# Designing a minibinder for a peptidase C39-like domain

How can a small protein cover a surface that is both greasy and polar? This site, on a peptidase C39-like domain-containing protein from a Chloroflexota bacterium, mixes tryptophans and phenylalanines with arginines and exposed backbone. A binder must bury the rings without stranding the polar groups.

Target sequence: MPAEKPSALSPYTDAILAALQWQGARNDCGPFTVATVLNGLRNLRIEAVELARAMDKPVWRGPFPVVRRIPEWATFPWGIASVLRENGLRARWHFFGSRKLLRQSLDRGDVIMPVIGSWKPLWAHVMTMLAWDAGKKCWGFANTQTMDHTMYWLDDKTFTSQWRAMGNLLIEIKASDIIQL

Starting binder, 72 residues: DEFERLYRRFMREMREIKRRAERNGNRDGFFSFFGPDDDYDSADGRAYLAYYRFMYQLLLLERRHGERFRFQ

This is the structural model for those sequences.
Amino acid sequence: MPAEKPSALSPYTDAILAALQWQGARNDCGPFTVATVLNGLRNLRIEAVELARAMDKPVWRGPFPVVRRIPEWATFPWGIASVLRENGLRARWHFFGSRKLLRQSLDRGDVIMPVIGSWKPLWAHVMTMLAWDAGKKCWGFANTQTMDHTMYWLDDKTFTSQWRAMGNLLIEIKASDIIQL
Amino acid sequence: DEFERLYRRFMREMREIKRRAERNGNRDGFFSFFGPDDDYDSADGRAYLAYYRFMYQLLLLERRHGERFRFQ
Repeated sequence: MPAEKPSALSPYTDAILAALQWQGARNDCGPFTVATVLNGLRNLRIEAVELARAMDKPVWRGPFPVVRRIPEWATFPWGIASVLRENGLRARWHFFGSRKLLRQSLDRGDVIMPVIGSWKPLWAHVMTMLAWDAGKKCWGFANTQTMDHTMYWLDDKTFTSQWRAMGNLLIEIKASDIIQL
Repeated sequence: DEFERLYRRFMREMREIKRRAERNGNRDGFFSFFGPDDDYDSADGRAYLAYYRFMYQLLLLERRHGERFRFQ
């Protein structure tokens, strides 16, 4: 029988928490999460409100507009990935992740942004995952819904249920893409 | 209910797109944003279109039911 997996902590925890921008009552967790990650990883000064407005404009791929965000409703995972790539952080998104994948990604120094939510009531939220605490069985995040620059903790049972509701969706930046200049 | 059924149909489509990508050599099944060489027939393109159609259908459902999805 396998033992409990050890704790994990992103090497970028302090930088990302220090860069955290509070979204307040705005329905903008996507742009705020991306701005927080970019500022933390690249020492940028991106204003999340201004980024949200920029993301409302389609990105052109040849003659085709690619919609990244619908204002006051939702930011798409490819919209997050697009902004990260525009700033030199190659990002991918996918469904069907696993808790093992999350722990392995944290150990490798990847930056991961799972999407959690519910279908009754209807909501979704994206945060940057920073930690796994094996003793308490909880996951730590940079959460743009919090006012301070401290880790937001969510127990494993709650996280797993809410992540499953969103198909175990995540956006990720590989460690190799972060280290490069 | 209708929201969960819509989502389950969408998840089945996404699973098939992932399987197809894996058969064609994309072993990790990751999606990325459209690159300069991507088209809508690629795995990334198909995933984008499927997700966009799903989000549009979700919008129509929330209007019909008088509910509001919050991507907080």

Every structure and outcome here is computed, not measured. The binder meets the target with two helices, the loop between them and a C-terminal tail. Each variant is built on the current lead, initially the starting binder, and compared with it.

## 1. F to W at position 71

In the tail, F71 packs against target C29, A74, T75, V115 and A124, and its backbone hydrogen-bonds to N27 and W73. Predicted binding remains comparable, so the lead stays. W71 keeps the N27 bond and packs on W73, A74, V115 and A124, but loses the C29 and T75 contacts and the W73 bond. The larger ring apparently just trades contacts.

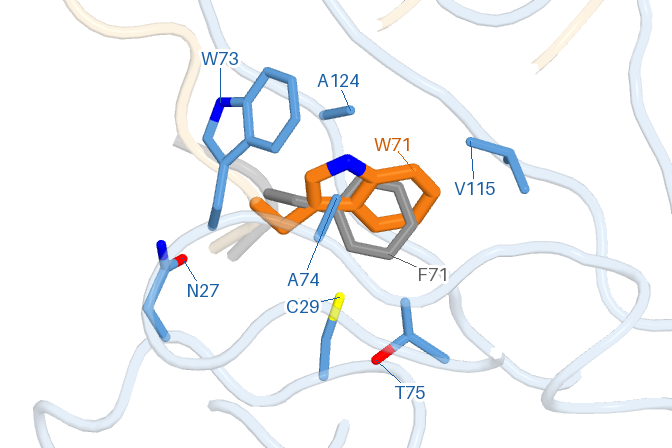
F to W at position 71 near target N27, W73, A74 and A124, with the old side chain gray, the new one orange and target residues blue. Each close-up shows one of several predicted models, with close polar atoms joined by dashes; the text counts only contacts that most of the models share.

## 2. D to L at position 37

Binder loop residue D37 only grazes target R61. The substitution seems not to matter for predicted binding and is not kept. L37 packs on target R61, F64 and V66, but binder Y7 loses its hold on M166, among other shifts. Local gains may be offset elsewhere.

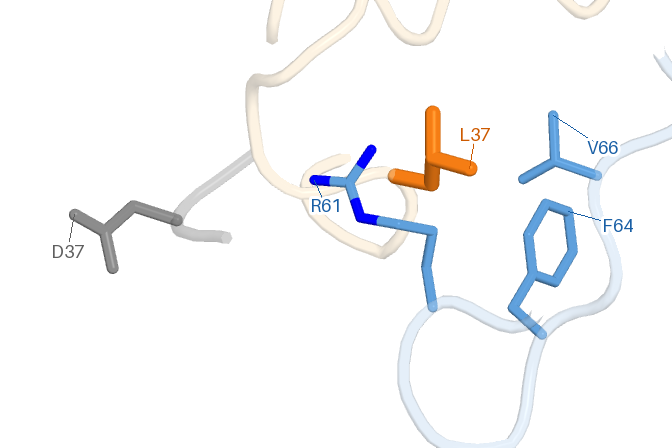
D to L at position 37 with target R61, F64 and V66, the old binder overlaid on the new pose.

## 3. M to D at position 55

M55, in the second helix, lies against target W73 and F76. The substitution greatly weakens predicted binding and is dropped. No reliable pose emerges, so new contacts cannot be read. A likely reason is that a short, charged side chain sheds water at high cost and cannot replace methionine's packing against rings.

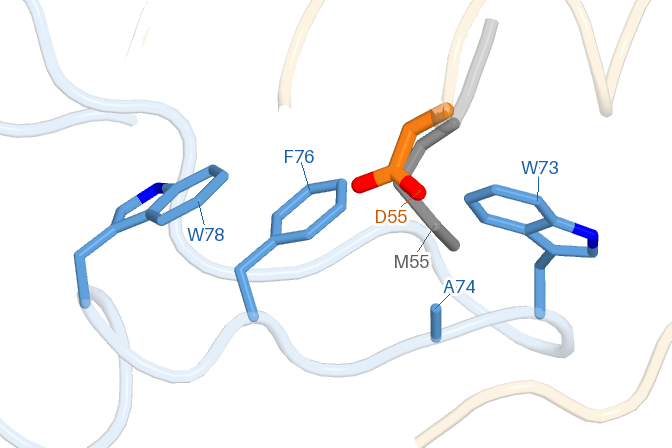
M to D at position 55 with target W73, A74, F76 and W78.

## 4. D to R at position 1 and Y to I at position 51

Binder D1 brushes target K120, while Y51, in the second helix, nestles among F76, P77, W78, W93 and F95. Put simply, the pair is expected to make the binder stick far less tightly, and neither is kept. The pose is too uncertain to interpret. Isoleucine may underfill the aromatic cluster, and arginine may repel K120, but their effects cannot be separated.

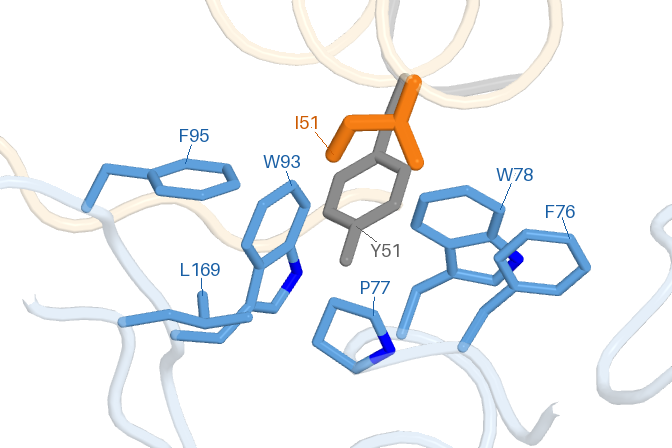
Y to I at position 51 with target F76, P77, W78, W93 and F95.

## 5. D to Y at position 1

Here D1, with its glancing contact to target K120, changes alone. In the prediction, this appears to compromise binding, and the lead stands. Again there is no dependable pose, and so faint a contact does not explain the loss. The result cautions against blaming variant 4 entirely on position 51.

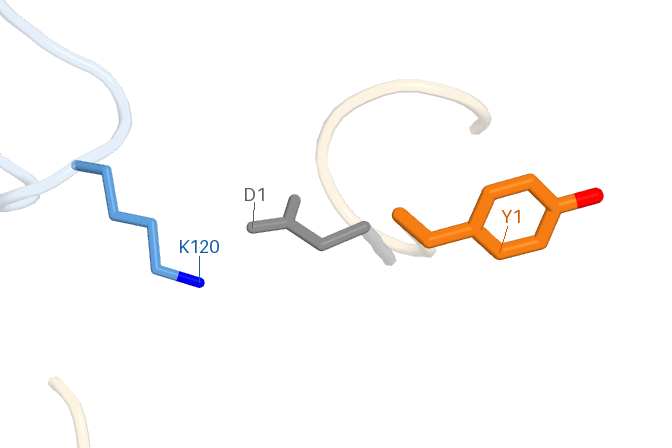
D to Y at position 1 with target K120.

## 6. Y to F at position 51

This removes only the hydroxyl from the binder ring that touches target F76, P77, W78, W93 and F95. Modelled binding remains comparable, and tyrosine stays. F51 exchanges F76 for L169 and keeps the other partners, while the tail loses its backbone bonds to target W73. The hydroxyl seems dispensable when the ring remains.

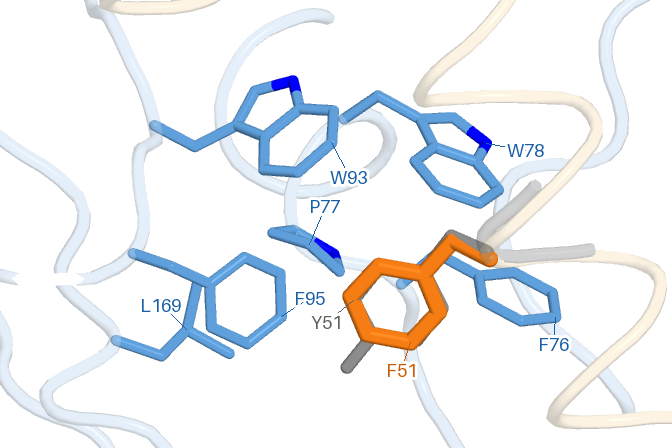
Y to F at position 51 with target F76, W78, W93, F95 and L169.

## 7. S to Y at position 32

Binder loop residue S32 hydrogen-bonds to target R85. The substitution seems to make little difference to predicted binding and is set aside. Y32 instead packs on and hydrogen-bonds to target R92, so one arginine partner may simply substitute for another.

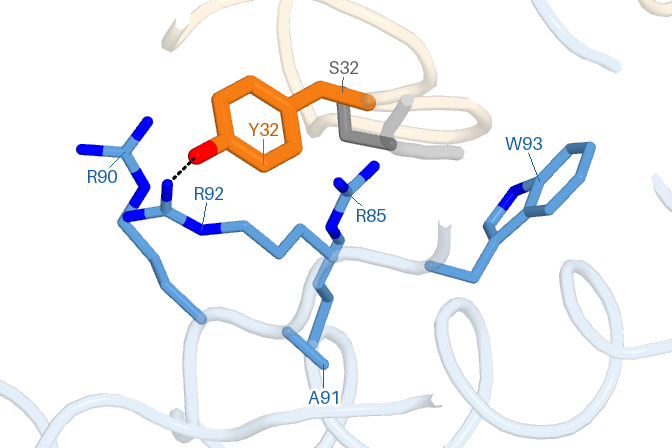
S to Y at position 32 with target R85, R92 and W93.

## 8. F to Y at position 3 and S to A at position 32

F3, in the first helix, rests on target L122, and S32 bonds to R85. Together the substitutions strengthen predicted binding, and this variant becomes the current lead. Y3 still packs on L122, while A32 has no persistent target contact. These contacts do not explain the gain, and neither substitution can be credited alone. The serine's bond does seem expendable.

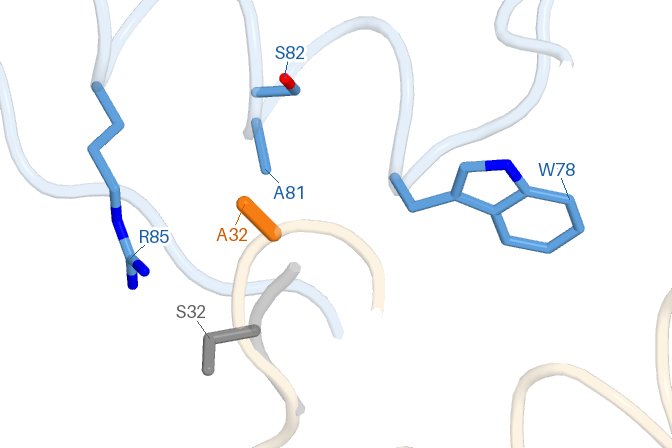
S to A at position 32 with target W78, A81, S82 and R85, the old binder overlaid on the new pose.

## 9. F to W at position 10

F10, in the first helix, packs against target F95. The binder is expected to stick less tightly with tryptophan here, so F10 stays. W10 still touches F95, but binder Y51 loses contact with target W93. The bigger ring may disturb neighboring packing without gaining a partner.

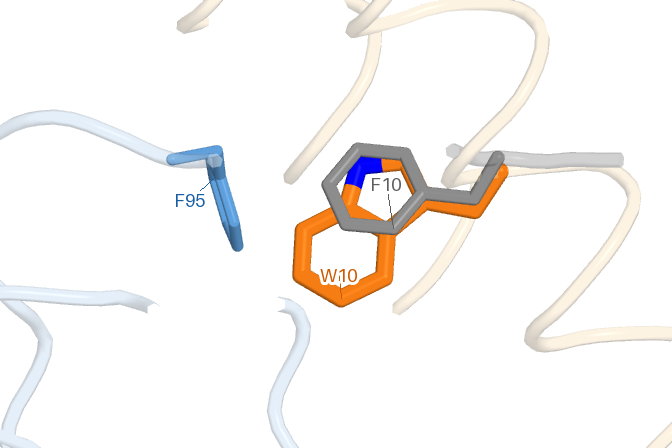
F to W at position 10 with target F95.

## 10. Y to I at position 48

Y48, in the second helix, leans on target W78. The substitution appears to boost predicted binding, and this variant takes over as the current lead. I48 packs on the same tryptophan, so the contacts offer no clear explanation. Perhaps a compact, wholly nonpolar side chain fits beside W78 more comfortably.

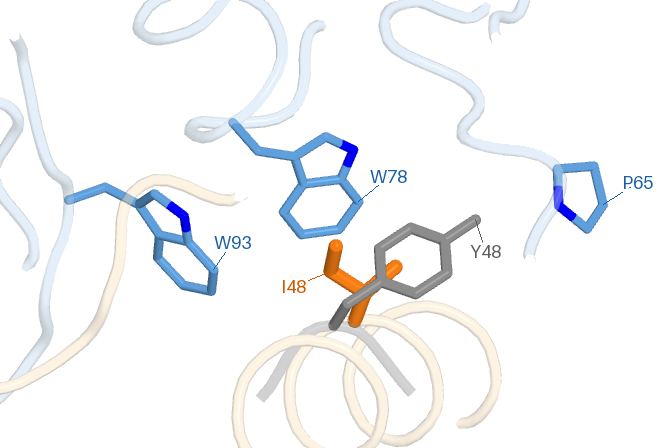
Y to I at position 48 with target P65, W78 and W93.

## 11. F to Y at position 30

In the current lead, loop residue F30 packs on target H94. Computed binding remains comparable, and the substitution is not adopted. Y30 leaves H94 and only skims F96, while binder R68 loses its bond to the backbone of target E72. These particular contacts may contribute little.

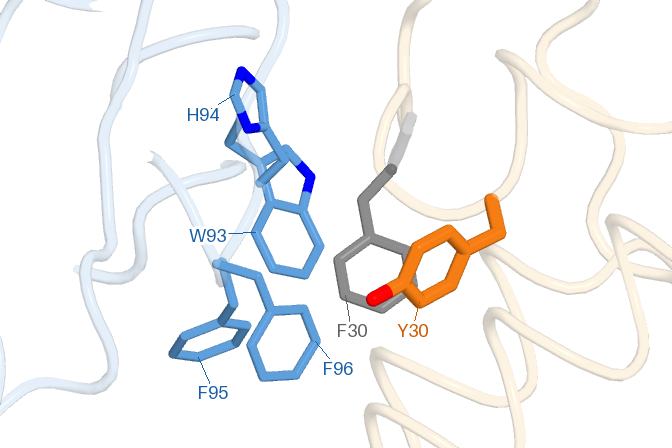
F to Y at position 30 with target H94 and F96.

## 12. Y to F at position 7

Y7, in the first helix, packs on target W119, M166 and G167 and hydrogen-bonds to the backbone of the latter two. The substitution seems to help predicted binding and joins the current lead. F7 gives up those bonds, keeps the packing and adds A165, while binder F33 gains contact with target W78. A buried hydroxyl must repay the cost of leaving water, and this one may not have done so.

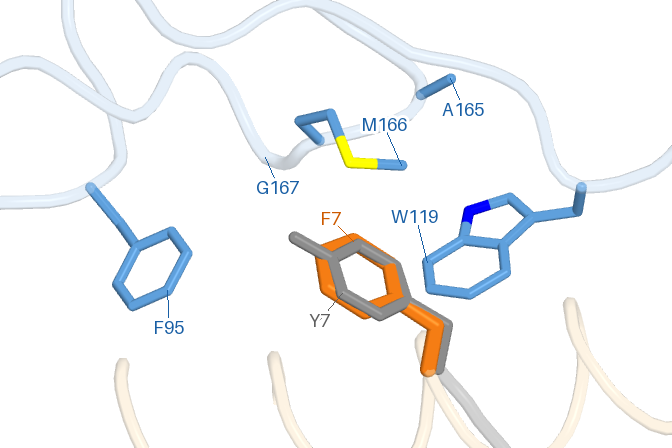
Y to F at position 7 with target W119, A165, M166 and G167.

## 13. D to N at position 1 and Q to M at position 72

Binder D1 now has no lasting target contact. Q72 packs on target W123, and its backbone bonds to Q23, A124, H125 and Q145. The pair leaves predicted binding essentially unchanged and is not kept. N1 lightly touches target W119 and K120, while M72 retains the W123 packing and the bonds to A124 and H125 only. Backbone bonds need no particular side chain, which may explain the tolerance.

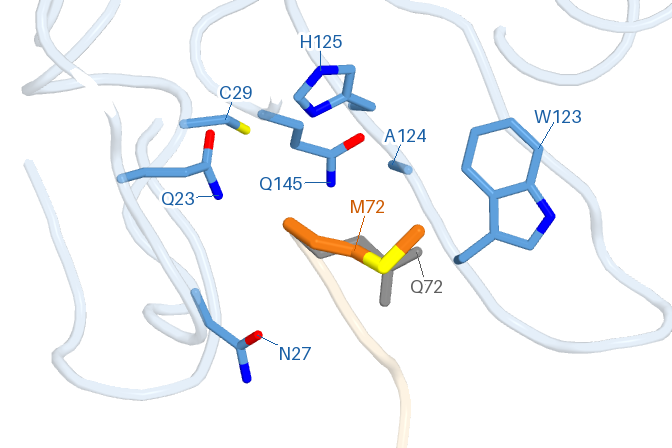
Q to M at position 72 with target Q23, W123, A124, H125 and Q145.

## 14. E to Y at position 67

Tail residue E67 makes only marginal contact with target L122. Tyrosine is expected to make the binder stick less tightly, so glutamate stays. Y67 engages L122 no better, while binder Y3 loses target W119 and binder Q72 loses its bond to H125. The ring may unsettle the nearby interface without finding a surface to cover.

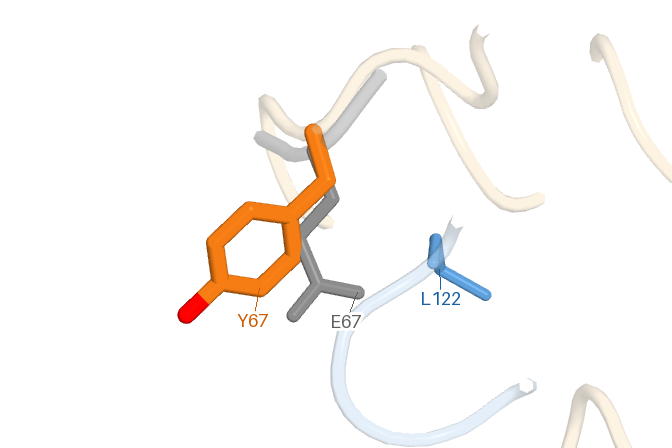
E to Y at position 67 with target L122.

## 15. F to D at position 34 and Q to M at position 72

Loop residue F34 packs on target R61 and V66, and its backbone bonds to R85. Q72 holds target W123 and the backbone bonds described above. The pair appears neutral for predicted binding, and the lead is unchanged. D34 exchanges the old contacts for a salt bridge with target R90, and M72 keeps all of glutamine's contacts. Binder D37 gains packing on R61, while F31 loses H94. The salt bridge may offset the lost ring, though neither substitution is isolated.

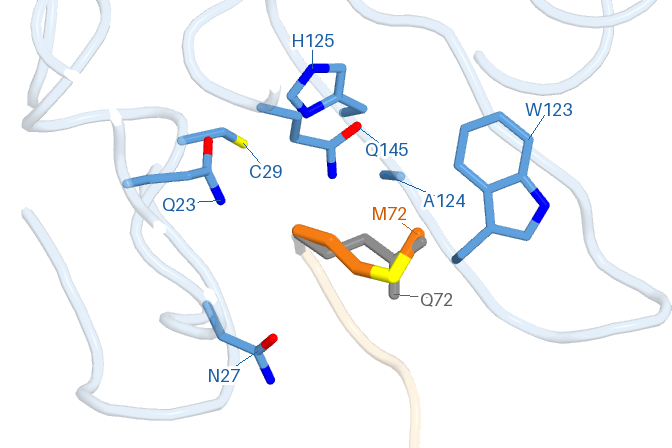
Q to M at position 72 with target Q23, W123, A124, H125 and Q145.

## What the predictions favor

The best design is variant 12, carrying F to Y at position 3, Y to F at position 7, S to A at position 32 and Y to I at position 48. Its predicted binding is far better than the starting binder's, and its interface is modelled with confidence.

Final sequence: DEYERLFRRFMREMREIKRRAERNGNRDGFFAFFGPDDDYDSADGRAILAYYRFMYQLLLLERRHGERFRFQ

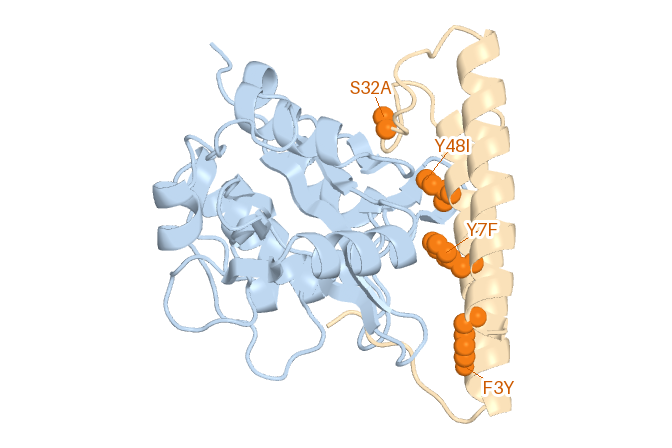
The final complex, with the target pale blue, the binder pale orange and side chains that differ from the start as orange spheres.

The predictions favor well-fitted nonpolar side chains against the target's rings. In the binder's first helix, phenylalanine suits position 7, against target W119 and A165 to G167, and position 10, against F95. In the second, they favor isoleucine at 48 beside target W78, tyrosine or phenylalanine at 51 in the aromatic cluster, and methionine at 55 against W73 and F76. Binder M11, M14, F31 and F33 extend this packing, though they are never varied.

The tail attaches largely through backbone bonds to target W73 and A124, and tolerates tryptophan at 71 and, in paired changes, methionine at 72. Loop positions 30, 32, 34 and 37 also accept the substitutions tried.

The predictions argue against aspartate at 55, tryptophan at 10, tyrosine at 1 or 67, and arginine at 1 combined with isoleucine at 51. Overall, they favor a snug hydrophobic fit over added bulk or side-chain hydrogen bonds kept for their own sake.